# Tuning a minibinder against a Xanthomonas integrase domain

The target is an integrase SAM-like N-terminal domain-containing protein from Xanthomonas, and the sequence used may be just one domain of it. The site combines a helical surface with an arginine-rich tail. The binder is a 93-residue minibinder.

Target sequence: MTLSALIDRYVKDLGKFRPMSATRGNLKRCEESLGEREVTTLTGQDILTHIGQRKAGPATVTIELGFLDEVLAAGRSLWSMTIPDVATATRPVLRRAGAIAKPVSATGGRRRRSWTT

Starting binder: GLEIEVLEDDDDNLRIRIRVDGEVLDIDVGGVVKDMRFHDNTLVLVVAADSDFREIKRILDAIYEFLEENGFEVENDFDSDDPDFLEIRIEVR

Computed backbone of the complex, before any changes:
Amino acid sequence: MTLSALIDRYVKDLGKFRPMSATRGNLKRCEESLGEREVTTLTGQDILTHIGQRKAGPATVTIELGFLDEVLAAGRSLWSMTIPDVATATRPVLRRAGAIAKPVSATGGRRRRSWTT
Amino acid sequence: GLEIEVLEDDDDNLRIRIRVDGEVLDIDVGGVVKDMRFHDNTLVLVVAADSDFREIKRILDAIYEFLEENGFEVENDFDSDDPDFLEIRIEVR
Repeated sequence: MTLSALIDRYVKDLGKFRPMSATRGNLKRCEESLGEREVTTLTGQDILTHIGQRKAGPATVTIELGFLDEVLAAGRSLWSMTIPDVATATRPVLRRAGAIAKPVSATGGRRRRSWTT
Repeated sequence: GLEIEVLEDDDDNLRIRIRVDGEVLDIDVGGVVKDMRFHDNTLVLVVAADSDFREIKRILDAIYEFLEENGFEVENDFDSDDPDFLEIRIEVR
């Protein structure tokens, strides 16, 4: 089963119980890169290659791989597939270097704002 | 039409209210979303770059579900001008 087929199954089967549009949309980049791969033979190298090709910051890639990891976990737990835990193994590589998180200072002083179309 | 409101108390408890006609979504995003703006049919949520994936997913799922159930098409992308923050850009059509 390819990754694209697994994503399709995930969205179809779990979409009966909850909306999947956000999940589907946020899997698009992984699917473009890895969609034709057989999920049972995925390697950490496949994930690292995807990361190297993905023109985005580490925070973006980390969150996108979170969506991928949930699909792979569902394949293991719900459909008894033998899928290597490759997304988890690559997370330390993606952790922000320097580990310096700064709050958004622009939020200070705002009490209520509203917008209409 | 679509109305979006953000409420912030002194303790960083940010709440988002989205209204479509008589339907309302009210979400507690405190501790995750640091700022929010809406411009050109694009809702922008600003979160710390190290934000928890499960919280991001929870917020996106709630917003997508509400807007799509009320007749809007929704798509998001991620962007940031500042390396310490992540902008989640949610286009609403």

Nothing here comes from the bench: structures and outcomes alike are computed. Each variant is built on the best design so far, the parent, and compared with it.

1. In silico, E8->Q should lower affinity for the target. On the binder's first strand, E8 rests against target R110 and forms a backbone hydrogen bond with R111. Glutamine keeps the bond but loses R110, while binder M36 picks up target W115. Giving up a negative charge beside so many arginines may be the cost.

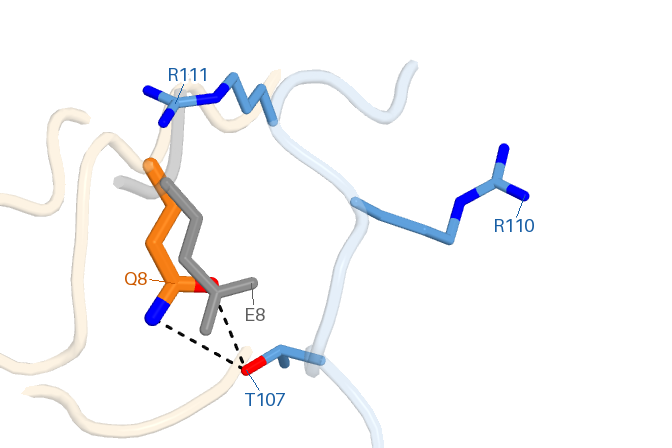
E8->Q beside target T107, R110 and R111, with the old side chain gray, the new one orange and target residues blue. The close-ups each come from a single predicted structure, whose polar contacts are dashed; the text counts only contacts that most of the models share.

2. V6->W + D50->Q: a much worse binder, by prediction. In the parent, first-strand V6 pairs with the backbone of target R113 and touches W115, while loop residue D50 forms a salt bridge with target R96. The variant cannot be placed on the target with confidence. Crowding by tryptophan or loss of the charge could be responsible.

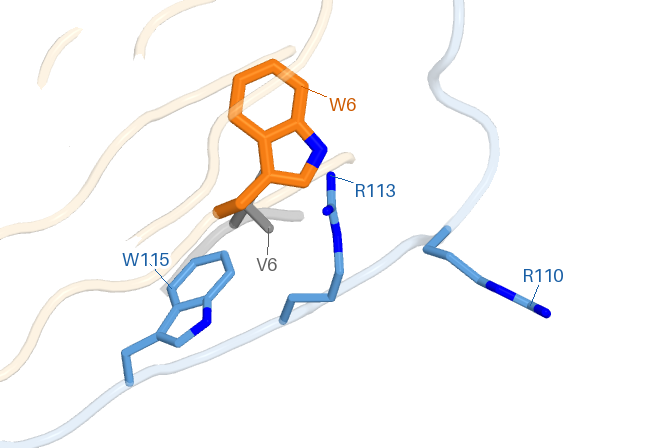
V6->W with target R110, R113 and W115.

3. Should F78->I be made, recognition of the target is predicted to deteriorate sharply. F78, on the sixth strand, lies against target N26, T60 and I63. With isoleucine, no reliable binding arrangement emerges. A smaller, branched side chain probably cannot cover the surface that the flat ring does.

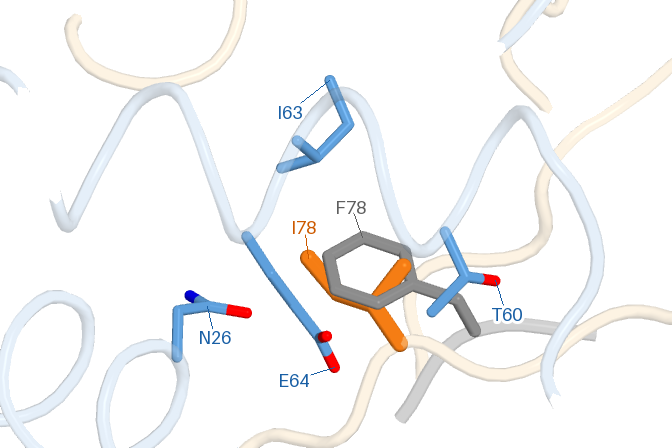
F78->I with target N26, T60, I63 and E64.

4. Here L7->M lowers predicted binding. Both side chains reach target R112 from the first strand, so the local contact does not explain the drop. Elsewhere, binder D35 loses target T107, and binder K57 stops packing against target E70.

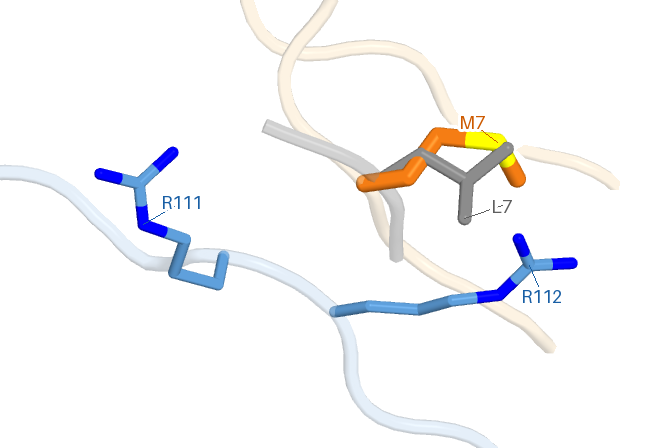
L7->M with target R111 and R112.

5. Carrying N41->S, the binder forms a modelled interaction far weaker than the parent's. Loop residue N41 only grazes target T117, and serine makes no lasting contact. The binder shifts, gaining some contacts but losing others, including that of binder F53 with target I63. The rearrangement may matter more than the faint local contact.

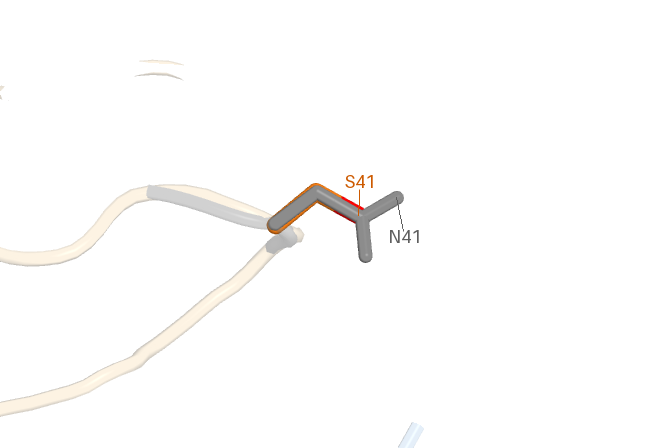
N41->S, with the old binder overlaid on the new pose.

6. In silico, I4->V should raise affinity for the target. First-strand I4 packs against target W115 and pairs with its backbone, whereas valine has no persistent contact. Binder V6, E8 and D35 also lose contacts with the target's tail. These losses do not explain the gain, though they suggest the original strand pairing is dispensable. This variant becomes the parent.

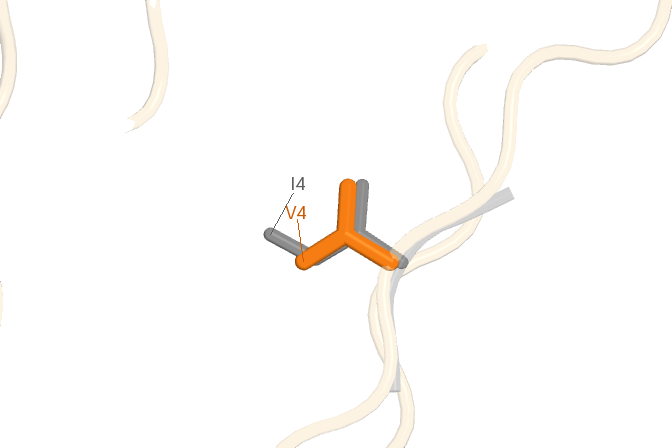
I4->V, with the old binder overlaid on the new pose.

7. V47->I: a worse binder, as computed. On the fifth strand, V47 has no regular contact, and the longer isoleucine just reaches target I63. The binder moves, bringing its L60 onto target F67 and its P83 onto target P58, but pulling F78 off target N26, T60 and I63. The new contacts apparently do not make up for displacing that ring.

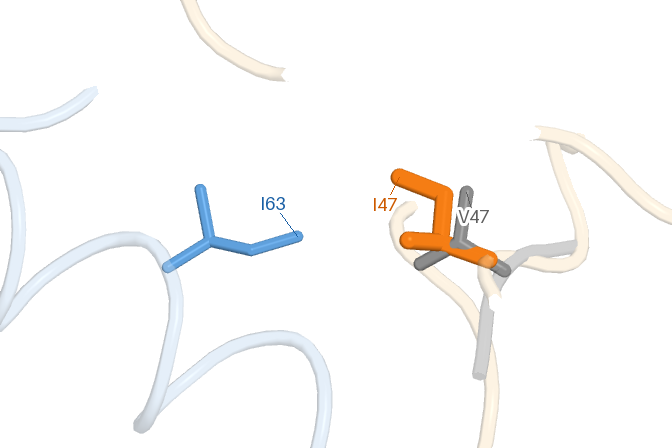
V47->I near target I63, with the old binder overlaid on the new pose.

8. Should Y64->D + F85->Y be made, recognition is expected to deteriorate greatly. Y64, on the binder's helix, covers target S21 and A22, and seventh-strand F85 leans on target R113. The variant has no dependable bound model. Trading a broad ring for a short acid is a plausible cause, but this pair cannot separate the two mutations.

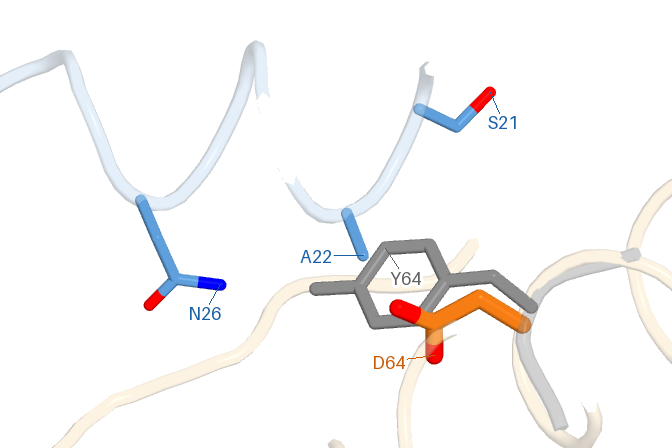
Y64->D near target S21, A22 and N26, with the variant overlaid on the earlier design's pose.

9. Here D61->E + D84->V lowers computed binding steeply. Helix residue D61 skims target P19, A22 and T23, while glutamate reaches a salt bridge with R18. In a binder loop, the change at 84 swaps faint contacts with target S105 and R111 for faint ones with K102 and V104. The binder shifts and F78 loses target N26 and I63, which may outweigh the new bridge.

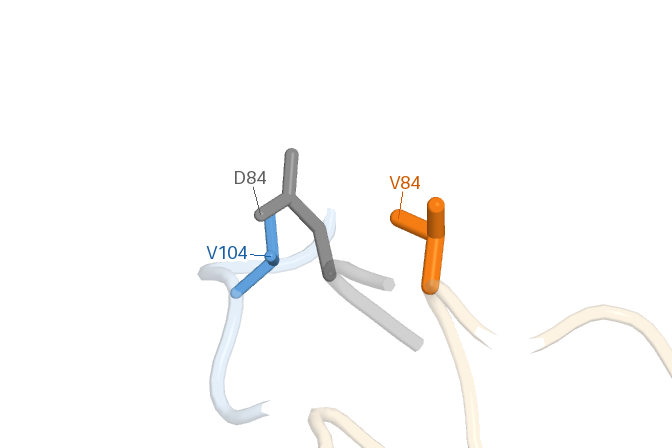
D84->V near target V104, with the old binder overlaid on the new pose.

10. Carrying A49->M + F53->Y, the binder is predicted to hold the target much more weakly than the parent does. Methionine turns a light loop contact with target A59 into real packing. On the binder's helix, F53 sits against target I63, G66, F67 and E70; tyrosine loses F67, and the binder moves. Its hydroxyl may suit this largely nonpolar patch poorly, though methionine could also drive the shift.

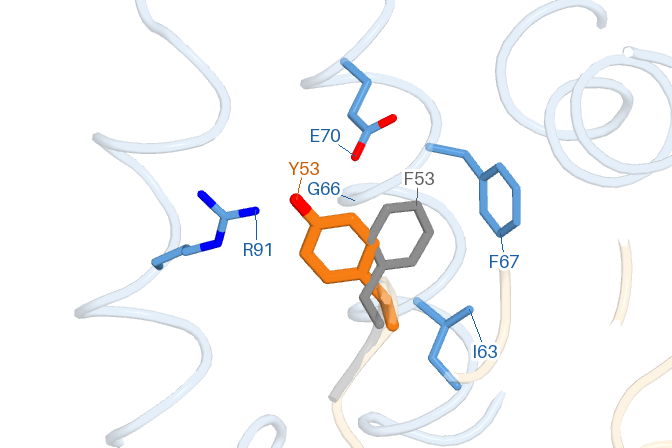
F53->Y with target I63, G66, F67, E70 and R91, the old binder overlaid on the new pose.

11. In silico, L60->F + P83->K should greatly lower affinity. Helix residue L60 brushes target A22, N26 and F67, and phenylalanine presses more fully on N26 and F67. Loop residue P83 packs against target P103, whereas lysine only skirts A101 and K102. The binder repositions, and even a new salt bridge from its D9 to target R110 does not rescue it. Extra bulk or the lost proline could be to blame.

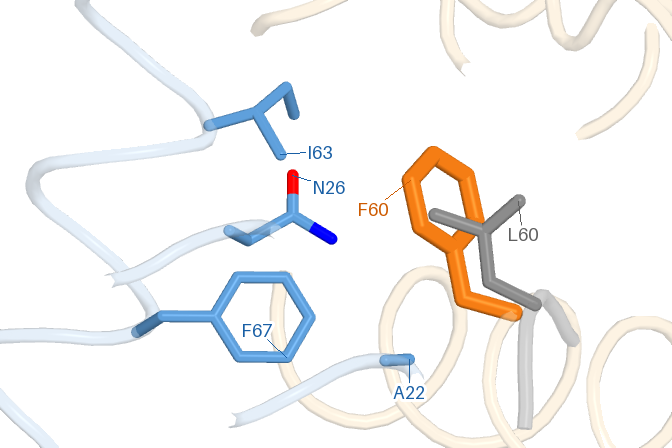
L60->F with target A22, N26, I63 and F67, the old binder overlaid on the new pose.

12. F53->Y + L60->I: a worse binder in the model. Tyrosine keeps target I63 and G66, adds T62 and hydrogen-bonds to R91, but leaves F67 and E70. Isoleucine makes the same light contacts as leucine. Binder K57 gains a salt bridge to target E70, while F78 loses target N26. Both tyrosine variants give up F67, hinting that this contact matters, although neither tests F53->Y alone.

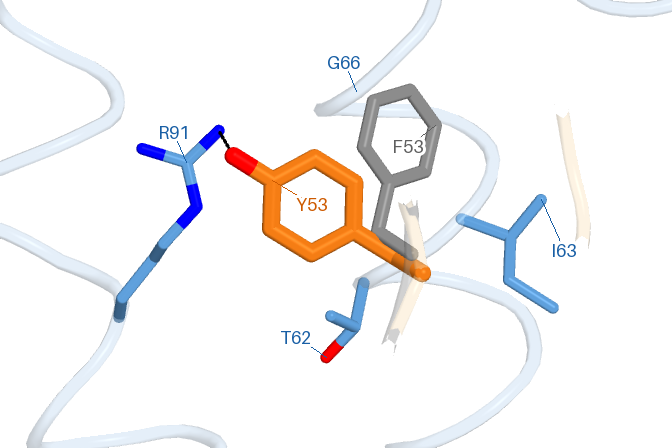
F53->Y with target T62, I63, G66 and R91, the old binder overlaid on the new pose.

13. Should Y64->E be made, predicted recognition deteriorates severely. The ring over target S21 and A22 is gone, and no credible complex is found. Changing this helix position is therefore enough by itself. Together with the aspartate variant, it suggests that these small target residues prefer a broad, uncharged cover to an acid.

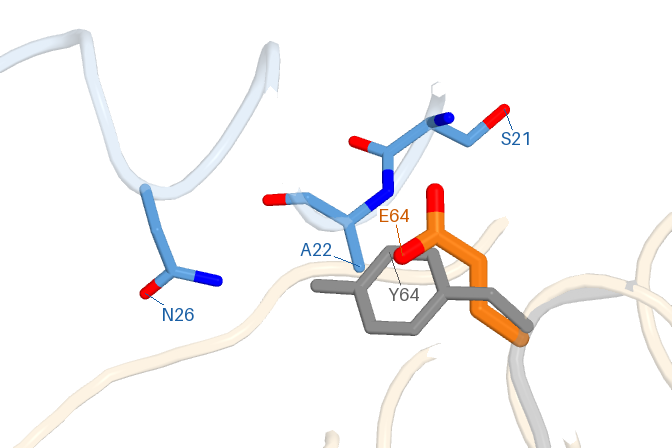
Y64->E near target S21, A22 and N26, with the variant overlaid on the earlier design's pose.

14. Here K34->R + S80->G raises predicted binding. On the fourth strand, K34 lightly touches target R110, while arginine lies loosely along A106, T107 and G108. Glycine removes a marginal loop contact with target T60, and binder R37 now packs on target W115. A better-seated tail or a more accommodating loop might explain the gain, but neither mutation can be credited alone. Both join I4->V in the new parent.

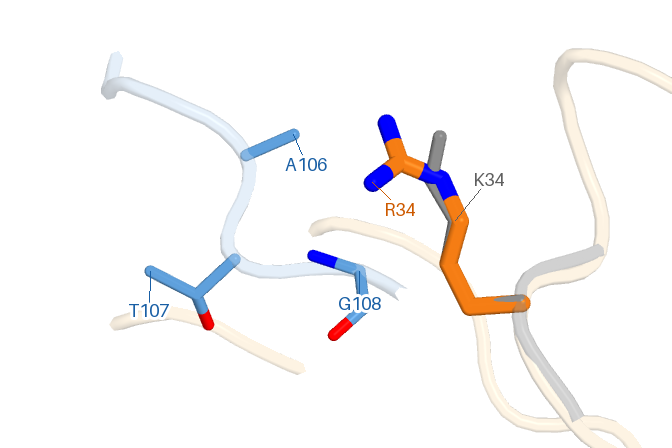
K34->R with target A106, T107 and G108, the old binder overlaid on the new pose.

15. Carrying N76->M, the binder forms a computed interaction much weaker than the parent's. N76, near F78 on the sixth strand, hydrogen-bonds to target N26. Methionine has no amide to do that job, and the binder's placement becomes uncertain. This spot likely needs a compact polar partner.

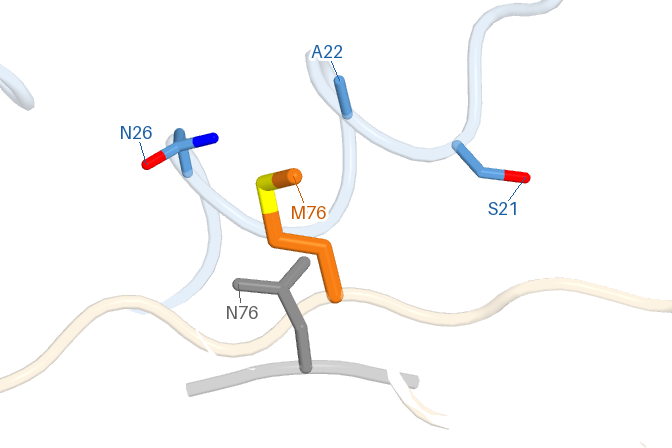
N76->M with target S21, A22 and N26.

16. In silico, L2->I + N76->M should cut affinity drastically. First-strand L2 hardly reaches target T117, and methionine again removes the hydrogen-bonding partner of target N26. No trustworthy complex results. Since N76->M does this alone, all we learn about L2->I is that it fails to compensate.

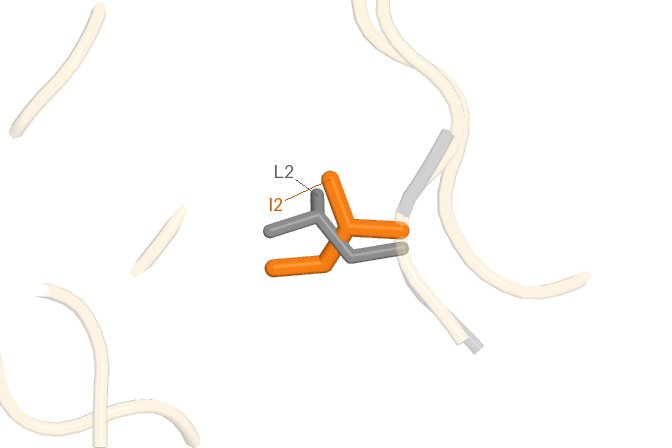
L2->I, with the variant overlaid on the earlier design's pose.

17. E8->S + I56->V: a far worse predicted binder. In this parent E8 has no stable target contact, and neither does serine. Helix residue I56 packs against target I63, which the shorter valine no longer does, and binder R37 loses target W115. The missing nonpolar contact is a reasonable suspect, though the lost charge at position 8 may contribute.

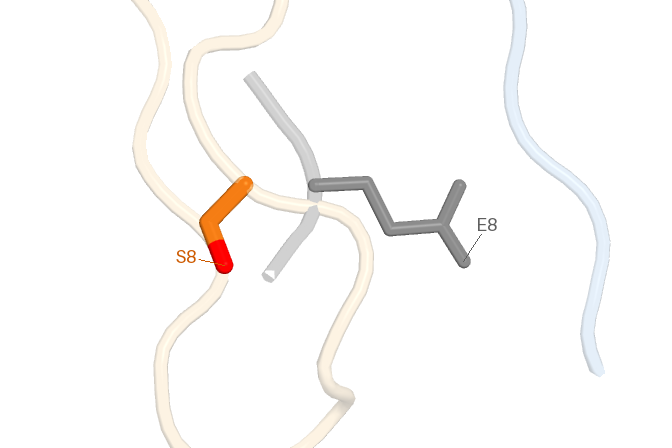
E8->S, with the old binder overlaid on the new pose.

The best design is variant 14, carrying I4->V + K34->R + S80->G. It is predicted to bind far better than the starting design, and its interface is modelled with confidence.

Final binder: GLEVEVLEDDDDNLRIRIRVDGEVLDIDVGGVVRDMRFHDNTLVLVVAADSDFREIKRILDAIYEFLEENGFEVENDFDGDDPDFLEIRIEVR

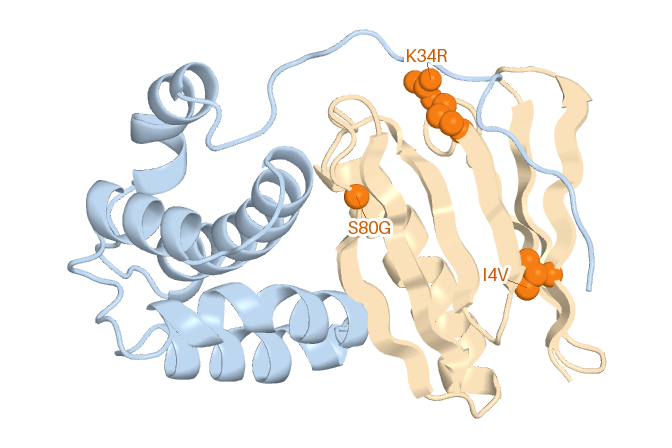
The final complex, with the target pale blue, the binder pale orange and side chains that differ from the start as orange spheres.

On the target's helices, the predictions favor aromatic and aliphatic cover with a well-placed polar contact. Binder F78 spans target N26, T60, I63 and E64, binder Y64 covers target S21 and A22, and binder N76 hydrogen-bonds to target N26. Single mutations support keeping both rings and the amide. Binder F53 against target I63 and F67, and binder I56 against target I63, also look worth keeping, though they are only changed in pairs.

Along the target's tail, the final model places binder M36, R37 and F38 against target W115, pairs the acid of binder D35 with target R113, and sets binder D50 against target P103 and V104. These are observed in the model rather than tested individually. The predictions prefer valine at binder position 4, and arginine at 34 together with glycine at 80.

They argue against acids at binder position 64, methionine at 76, isoleucine at 78, and changes that pull F78 or F53 off the helical surface. Even mild swaps at binder positions 7, 8, 41 and 47 are predicted to cost affinity, and a new salt bridge or hydrogen bond is no assurance of a gain when existing packing is lost.